The target is [ribosomal protein bS18]-alanine N-acetyltransferase from Bacillota.

Target sequence: MDRTAVRDMEERDLERVAEIEALSFSSPWSIEAFRKELRENSLAVYLVCEIDGELAGYMGMWKVVDEGHVTNVAVDPKFRGMGVGNELLSEMVIRARESNLVSMTLEVRVSNVQAIGLYKKHGFKDVGTRPKYYDNGEDAIIMWKTL

Starting nanobody, numbered sequentially along its chain: EVQLVESGGGLVQPGGSLRLSCAASGRTESMIAMAWYRQAPGKGRELVAGITSYGEIPYADSVKGRFTISRDNAKNTLYLQMNSLRPEDTAVYYCVAFLRNDKRPPDVKRPFDLYWGQGTLVTVSS

Predicted starting complex, target first:
Amino acid sequence: MDRTAVRDMEERDLERVAEIEALSFSSPWSIEAFRKELRENSLAVYLVCEIDGELAGYMGMWKVVDEGHVTNVAVDPKFRGMGVGNELLSEMVIRARESNLVSMTLEVRVSNVQAIGLYKKHGFKDVGTRPKYYDNGEDAIIMWKTL
Amino acid sequence: EVQLVESGGGLVQPGGSLRLSCAASGRTESMIAMAWYRQAPGKGRELVAGITSYGEIPYADSVKGRFTISRDNAKNTLYLQMNSLRPEDTAVYYCVAFLRNDKRPPDVKRPFDLYWGQGTLVTVSS
């Protein structure tokens, strides 16, 4: 049985976070960008998910007044299908409620049907589209969740 | 690209009132939200009240009914009317602006730039 744990991102995680970031995105953040975010952005929440002590994914959210804006969500390909995204999102919703946020929002690629399905399972609803939002010209779906 | 200048802080007795102002300049047309945060000695910054384009105006529970946030869009100025002040309201009050980053992020979302003012001190004591 895999032991899954979600916790706050720490500076000791950043080498592994940067690896996952590079596997997941075409313009990845640097380790220094993550370090600055952890040290200096008091309005951000960053979580990591471990499976048997190995960092499998991470998620970020900015608290914009009373709205939670999901920023970075990534799961290492070798851990896909193991519920990492679900565990991260479940804990982030808890953190949002603990912070007295009244809503959460995110953008997701129209082609990412798996992520869209996960967000809908957690009560996010389609509320609009950002045309040609991604650098390959793909649209984003804007999703909102009332908390 | 946005500069925020707070003013209106000072020393006031319990039960008194102060009005804080935050004048914004620069790329103010990109601002999507503004808020007041405060930081008491030895504590983290906490949201006092904020204005977005959506929904009701949130207030911290500790200030509801005593503080009123407002914004003059023509002057790009955020206000905080603070009434019935208590010693626990003593803090540095910071204005913050959230600006939409109109550059499209490739895969990693960073939808906002965050600008903080330098803060204005409010001291409530006898």

All structures and binding outcomes here are computed predictions, and none has been checked by experiment.

What does F98L/D107T/F112Q do to the bound state? The binder's Phe98 and Phe112 together cover target Leu43, Trp62, Val64 and His69, while its Asp107 contacts target Phe25, Ser26 and Arg109. The complex is predicted to be greatly destabilised, with no reliable pose. Removing two rings from a largely hydrophobic patch may be costly, but the three effects cannot be separated.

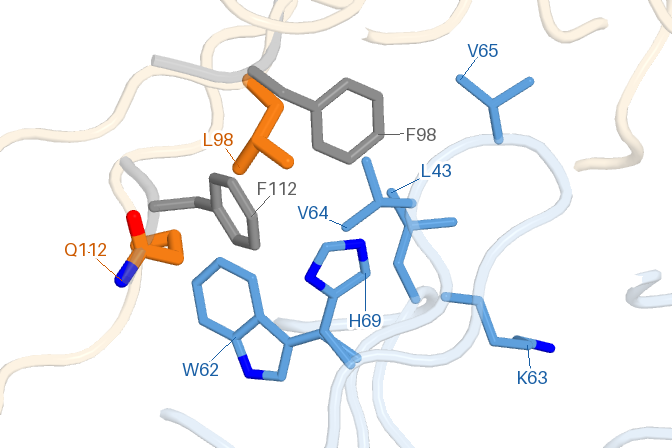
F112Q and F98L are overlaid on the earlier pose near target Leu43, Trp62, Val64 and His69, with old side chains gray, new ones orange and target residues blue. Throughout, dashed lines are the polar contacts of just the one model drawn; the text counts only contacts that most of the models share.

How would F98Y alone, at a ring resting on target Leu43 and Val64, change engagement? Modelled engagement weakens, and the mutant cannot be placed with confidence. The added hydroxyl probably suits these nonpolar neighbours poorly.

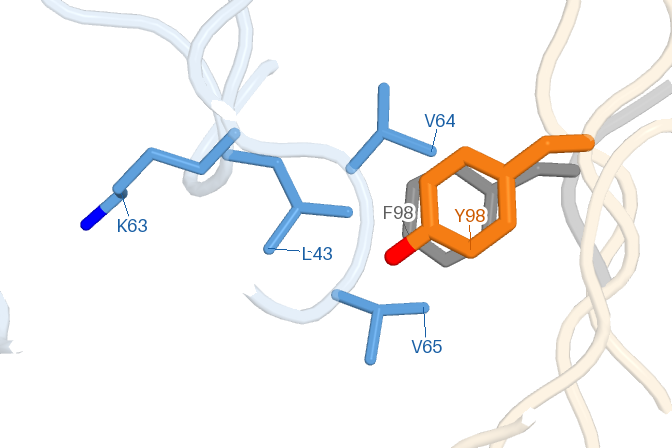
F98Y is shown with target Leu43, Val64 and Val65.

Would G50M/D107Y/L114V make binding worse or better? Binder Gly50 grazes target Val65, Asp107 pairs with target Arg109, and Leu114 lies against target Leu43 and Trp62. Much worse, by prediction, with no dependable pose. Crowding at position 50 or reduced packing at 114 could contribute, though neither is tested alone.

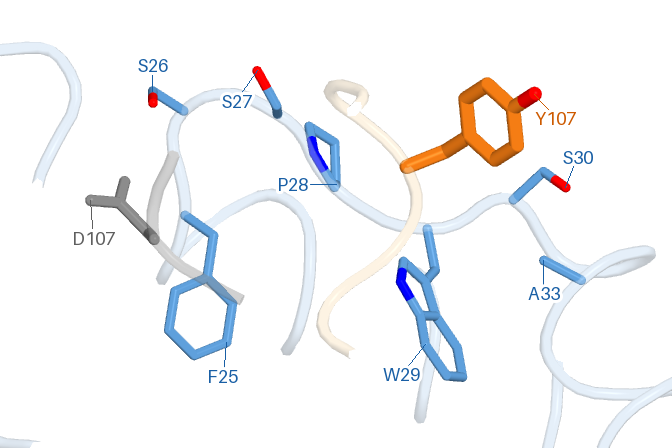
D107Y is overlaid on the parent pose near target Phe25, Ser26 and Trp29.

How does E56R, at a CDR2 glutamate just reaching target Asp66, affect the bound state? The model finds it stabilised, and this mutant becomes the parent sequence. Arg56 forms a salt bridge with that aspartate, although binder Arg110 loses its bridge to target Glu37. Replacing like-charge repulsion with attraction probably explains the gain.

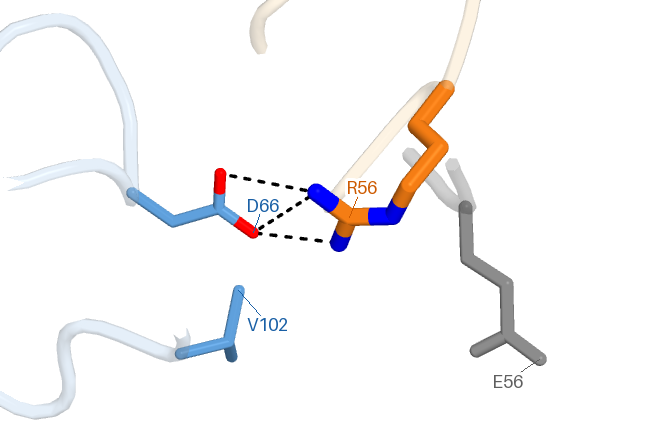
E56R is shown with target Asp66 and Val102.

What happens to engagement with R56Y/F98L/R104Y? Binder Arg56 pairs with target Asp66, Phe98 sits on target Leu43 and Val64, and Arg104 brushes target Tyr133 and Asp135. Predicted engagement falls sharply, leaving no trustworthy pose. This again suggests that Phe98 matters, although losing either arginine may also hurt.

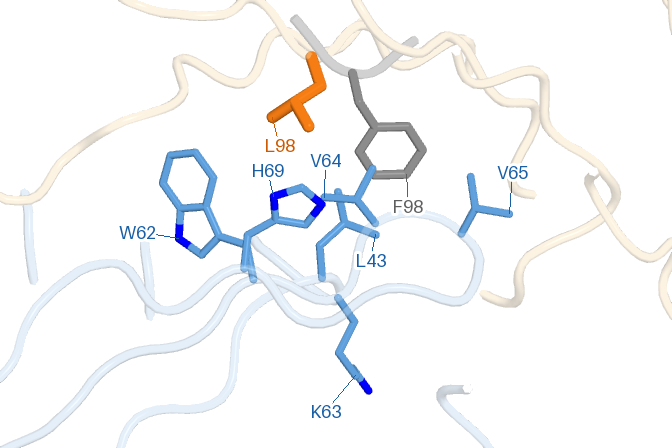
F98L is shown with target Leu43, Trp62 and Val64.

Is binding better or worse with R110K, which replaces an arginine lying against target Trp29 and Trp62? Neither, in the model, so the parent sequence stays. Lys110 only skims target Trp29, and the contacts do not explain why the lost packing costs so little.

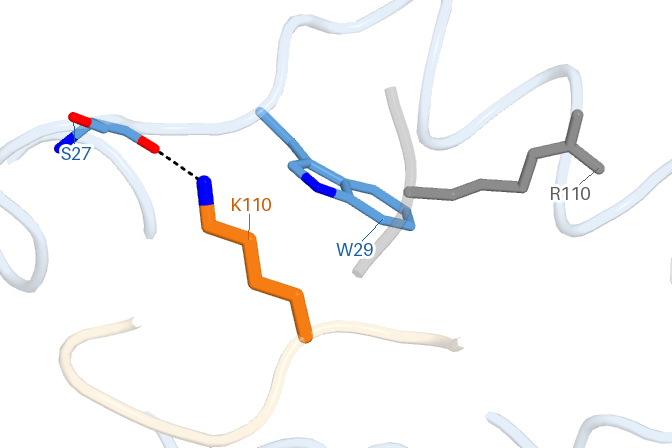
R110K is shown near target Ser27 and Trp29, with the parent overlaid on the mutant's pose.

What is the impact of P105K, at a proline in slight contact with target Asp135? The computed bound state is about as stable, and Pro105 stays. Lysine makes the same marginal contact without a salt bridge, suggesting that a nearby opposite charge is not enough.

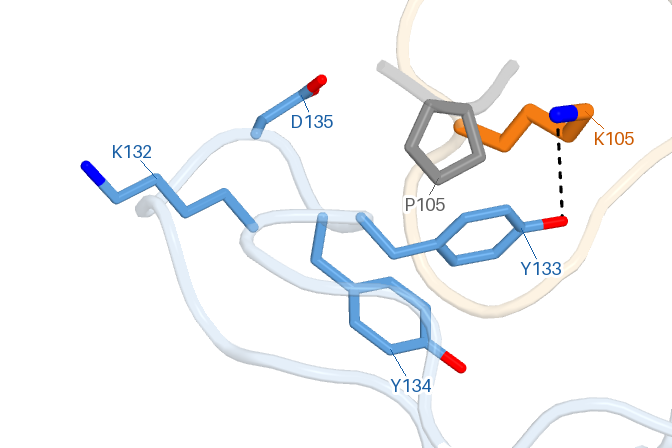
P105K is shown with target Lys132, Tyr133, Tyr134 and Asp135.

How would I32Y, at a CDR1 residue that scarcely reaches target His69, change engagement? It greatly strengthens predicted engagement and joins the parent sequence. Tyr32 packs against target Val64, Glu67 and His69 and hydrogen-bonds to that glutamate. The pose shifts, adding CDR3 contacts with target Trp29, Tyr133 and Asp135. A long ring with a polar tip seems well matched to this partly nonpolar, partly charged strand surface.

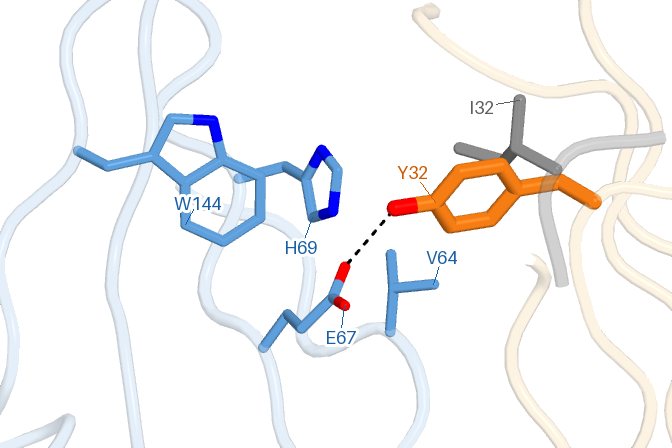
I32Y is shown with target Val64, Glu67, His69 and Trp144.

Would M34D/T52K/V108K help or hinder binding? Binder Met34 grazes target Val65, Thr52 packs against that valine, and Val108 lightly touches target Thr71, Tyr133 and Tyr134. It is predicted to help, and all three substitutions are carried forward. Lys52 keeps the valine contact and bridges to target Asp66 and Glu67, while binder Arg56 loses its bridge. Lys108 lies against both target tyrosines, and Asp34 makes no lasting contact. Binder Tyr37 and Tyr54 gain hydrogen bonds to the target's Val65 backbone and Glu67, respectively. Charge pairing at position 52 is a plausible contributor, but no mutant isolates it.

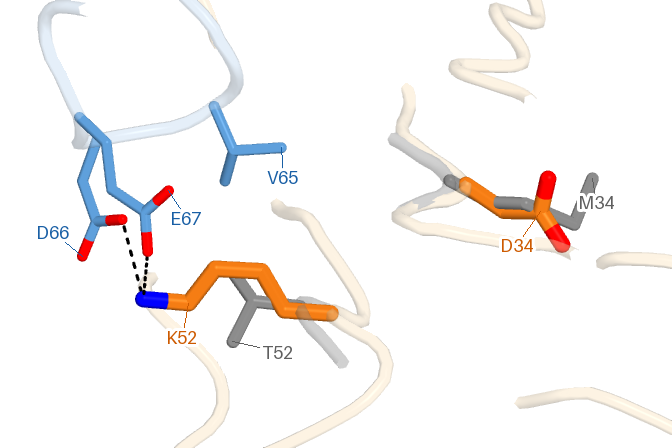
T52K and M34D are shown with target Val65, Asp66 and Glu67.

How does the bound state respond to K108L, at the lysine lying on target Tyr133 and Tyr134? Its predicted stability hardly changes, and Lys108 stays. Leucine contacts the same rings, so the lysine's hydrocarbon stem probably matters more than its charge.

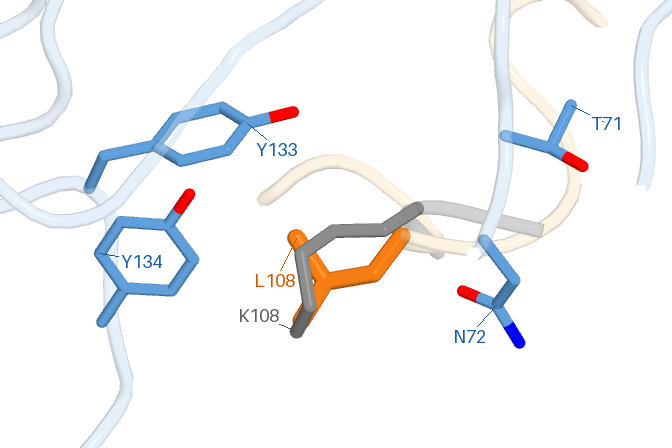
K108L is shown with target Thr71, Tyr133 and Tyr134.

Does Y54H, at a tyrosine hydrogen-bonded to target Glu67, alter engagement? Modelled engagement is much the same, and the parent sequence is kept. His54 has no persistent target contact, which suggests that the bond adds little.

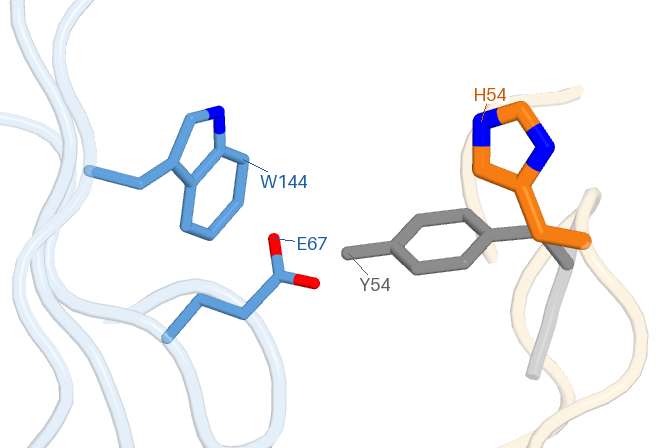
Y54H is shown with target Glu67 and Trp144.

Would Y54F, removing only the hydroxyl that bonds to target Glu67, make binding worse or better? Neither, by prediction, so Tyr54 remains. Phe54 also lacks a steady contact. The bond may be dispensable because binder Tyr32 and Lys52 already engage that glutamate.

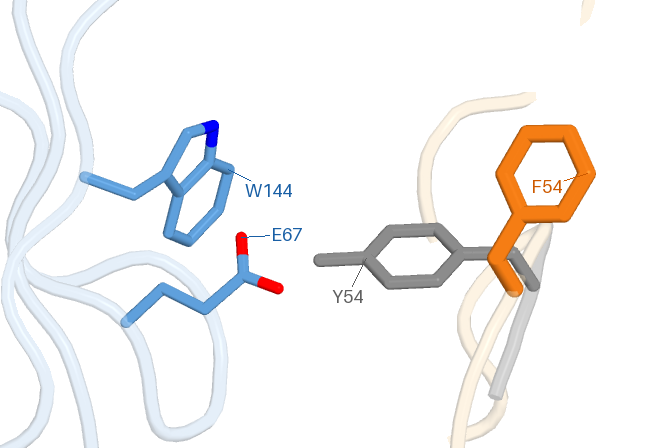
Y54F is shown with target Glu67 and Trp144.

What does Y32R/Y54N/K109F do to the bound state? Both binder tyrosines bond to target Glu67, with Tyr32 also covering target Val64 and His69. Binder Lys109 pairs with target Glu21 and touches target Trp29 and Asn72. The modelled complex is destabilised. Arg32 and Asn54 hold no steady contacts, while Phe109 meets target Trp29, Thr71 and Asn72 without the salt bridge. New contacts elsewhere, including binder Arg100 with target Glu107, apparently fail to offset the combined losses.

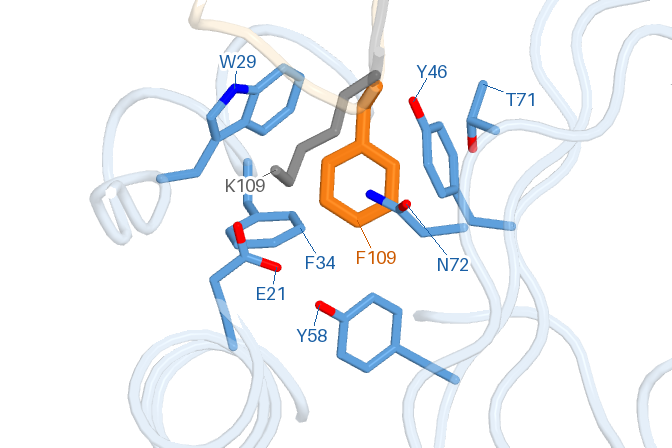
K109F is shown with target Glu21, Trp29, Thr71 and Asn72.

How would Y32S alone, replacing the ring on target Val64, Glu67 and His69, change engagement? It weakens in the prediction. Serine makes no lasting contact, probably because it is too short to supply either the packing or the hydrogen bond, despite having a hydroxyl.

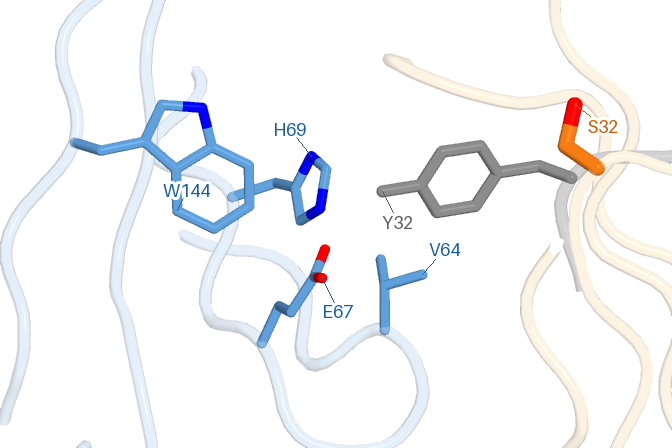
Y32S is shown with target Val64, Glu67 and His69.

Is K52G/K109L/R110N better or worse for binding? Binder Lys52 bridges to target Asp66 and Glu67, Lys109 to target Glu21, and Arg110, in this parent sequence, to target Glu37. Far worse, according to the model. All those bridges vanish. Gly52 loses steady contact, Leu109 packs among target Trp29, Phe34, Thr71 and Asn72, and Asn110 keeps only target Trp62. Although binder Arg56 and Arg100 gain salt bridges, removing three positive charges that face acidic residues probably costs more. Each substitution's share is unknown.

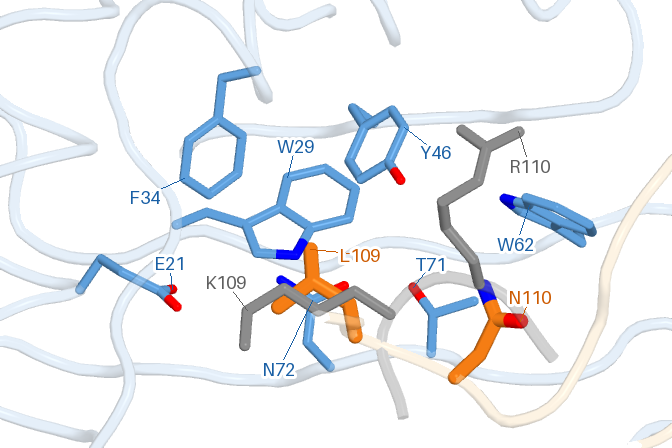
K109L and R110N are shown with target Glu21, Trp29, Phe34 and Trp62.

How does D107Y, at an aspartate now only brushing target Trp29, affect the bound state? Predicted stability is about the same, and Asp107 stays. Tyr107 packs against target Tyr133 and Tyr134 and hydrogen-bonds to target Asp135, yet these contacts bring no clear gain. This tolerance hints that G50M or L114V drove the earlier loss, although the parent sequence and pose differed then.

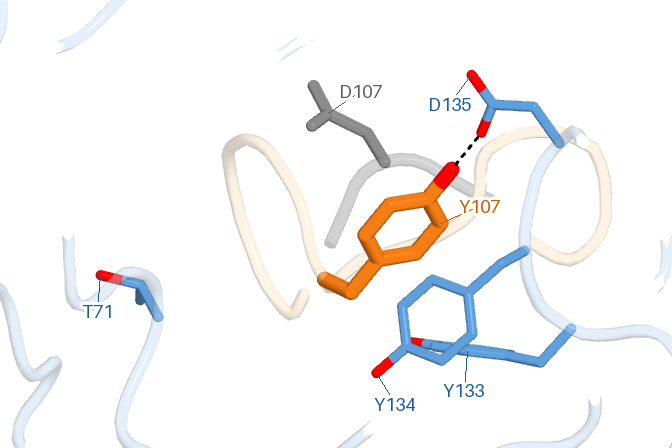
D107Y is shown near target Tyr133, Tyr134 and Asp135, with the parent overlaid on the mutant's pose.

The best design overall carries I32Y/M34D/T52K/E56R/V108K. Its interface is confidently modelled, and it is predicted to bind far better than the starting nanobody.

Final sequence: EVQLVESGGGLVQPGGSLRLSCAASGRTESMYADAWYRQAPGKGRELVAGIKSYGRIPYADSVKGRFTISRDNAKNTLYLQMNSLRPEDTAVYYCVAFLRNDKRPPDKKRPFDLYWGQGTLVTVSS

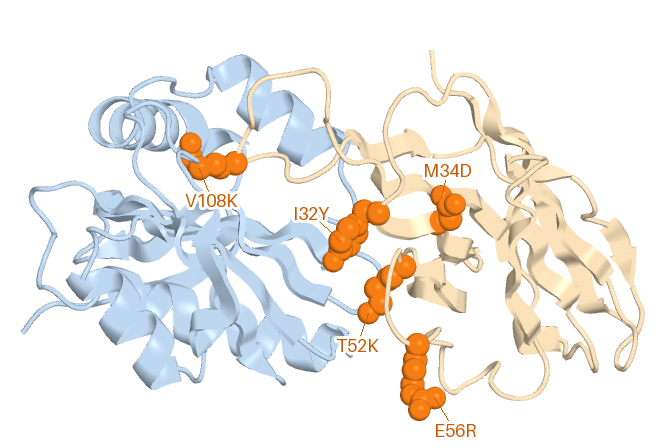
The final complex has the target in pale blue and the binder in pale orange, with side chains that differ from the start as orange spheres.

Against this target, the predictions favor hydrophobic packing flanked by positive charge. Binder Phe98, Phe112 and Leu114, with framework Tyr37, Leu47 and Trp116, cover the target's Leu43, Trp62, Val64 and Val65. Binder position 32 does best with tyrosine, which both packs and bonds to target Glu67. As a group, basic side chains are favored at 52, facing target Asp66 and Glu67, at 109, facing target Glu21, and at 110, near target Glu37, where lysine also serves. Arginine is preferred to glutamate at 56.

Binder positions 54, 105, 107 and 108 tolerate the single substitutions tried, without clear benefit. The predictions argue against adding a hydroxyl to Phe98, shortening Tyr32, or placing an acid at 56 beside target Asp66. They also disfavor combinations that shrink the hydrophobic CDR3 side chains or strip away the paired positive charges.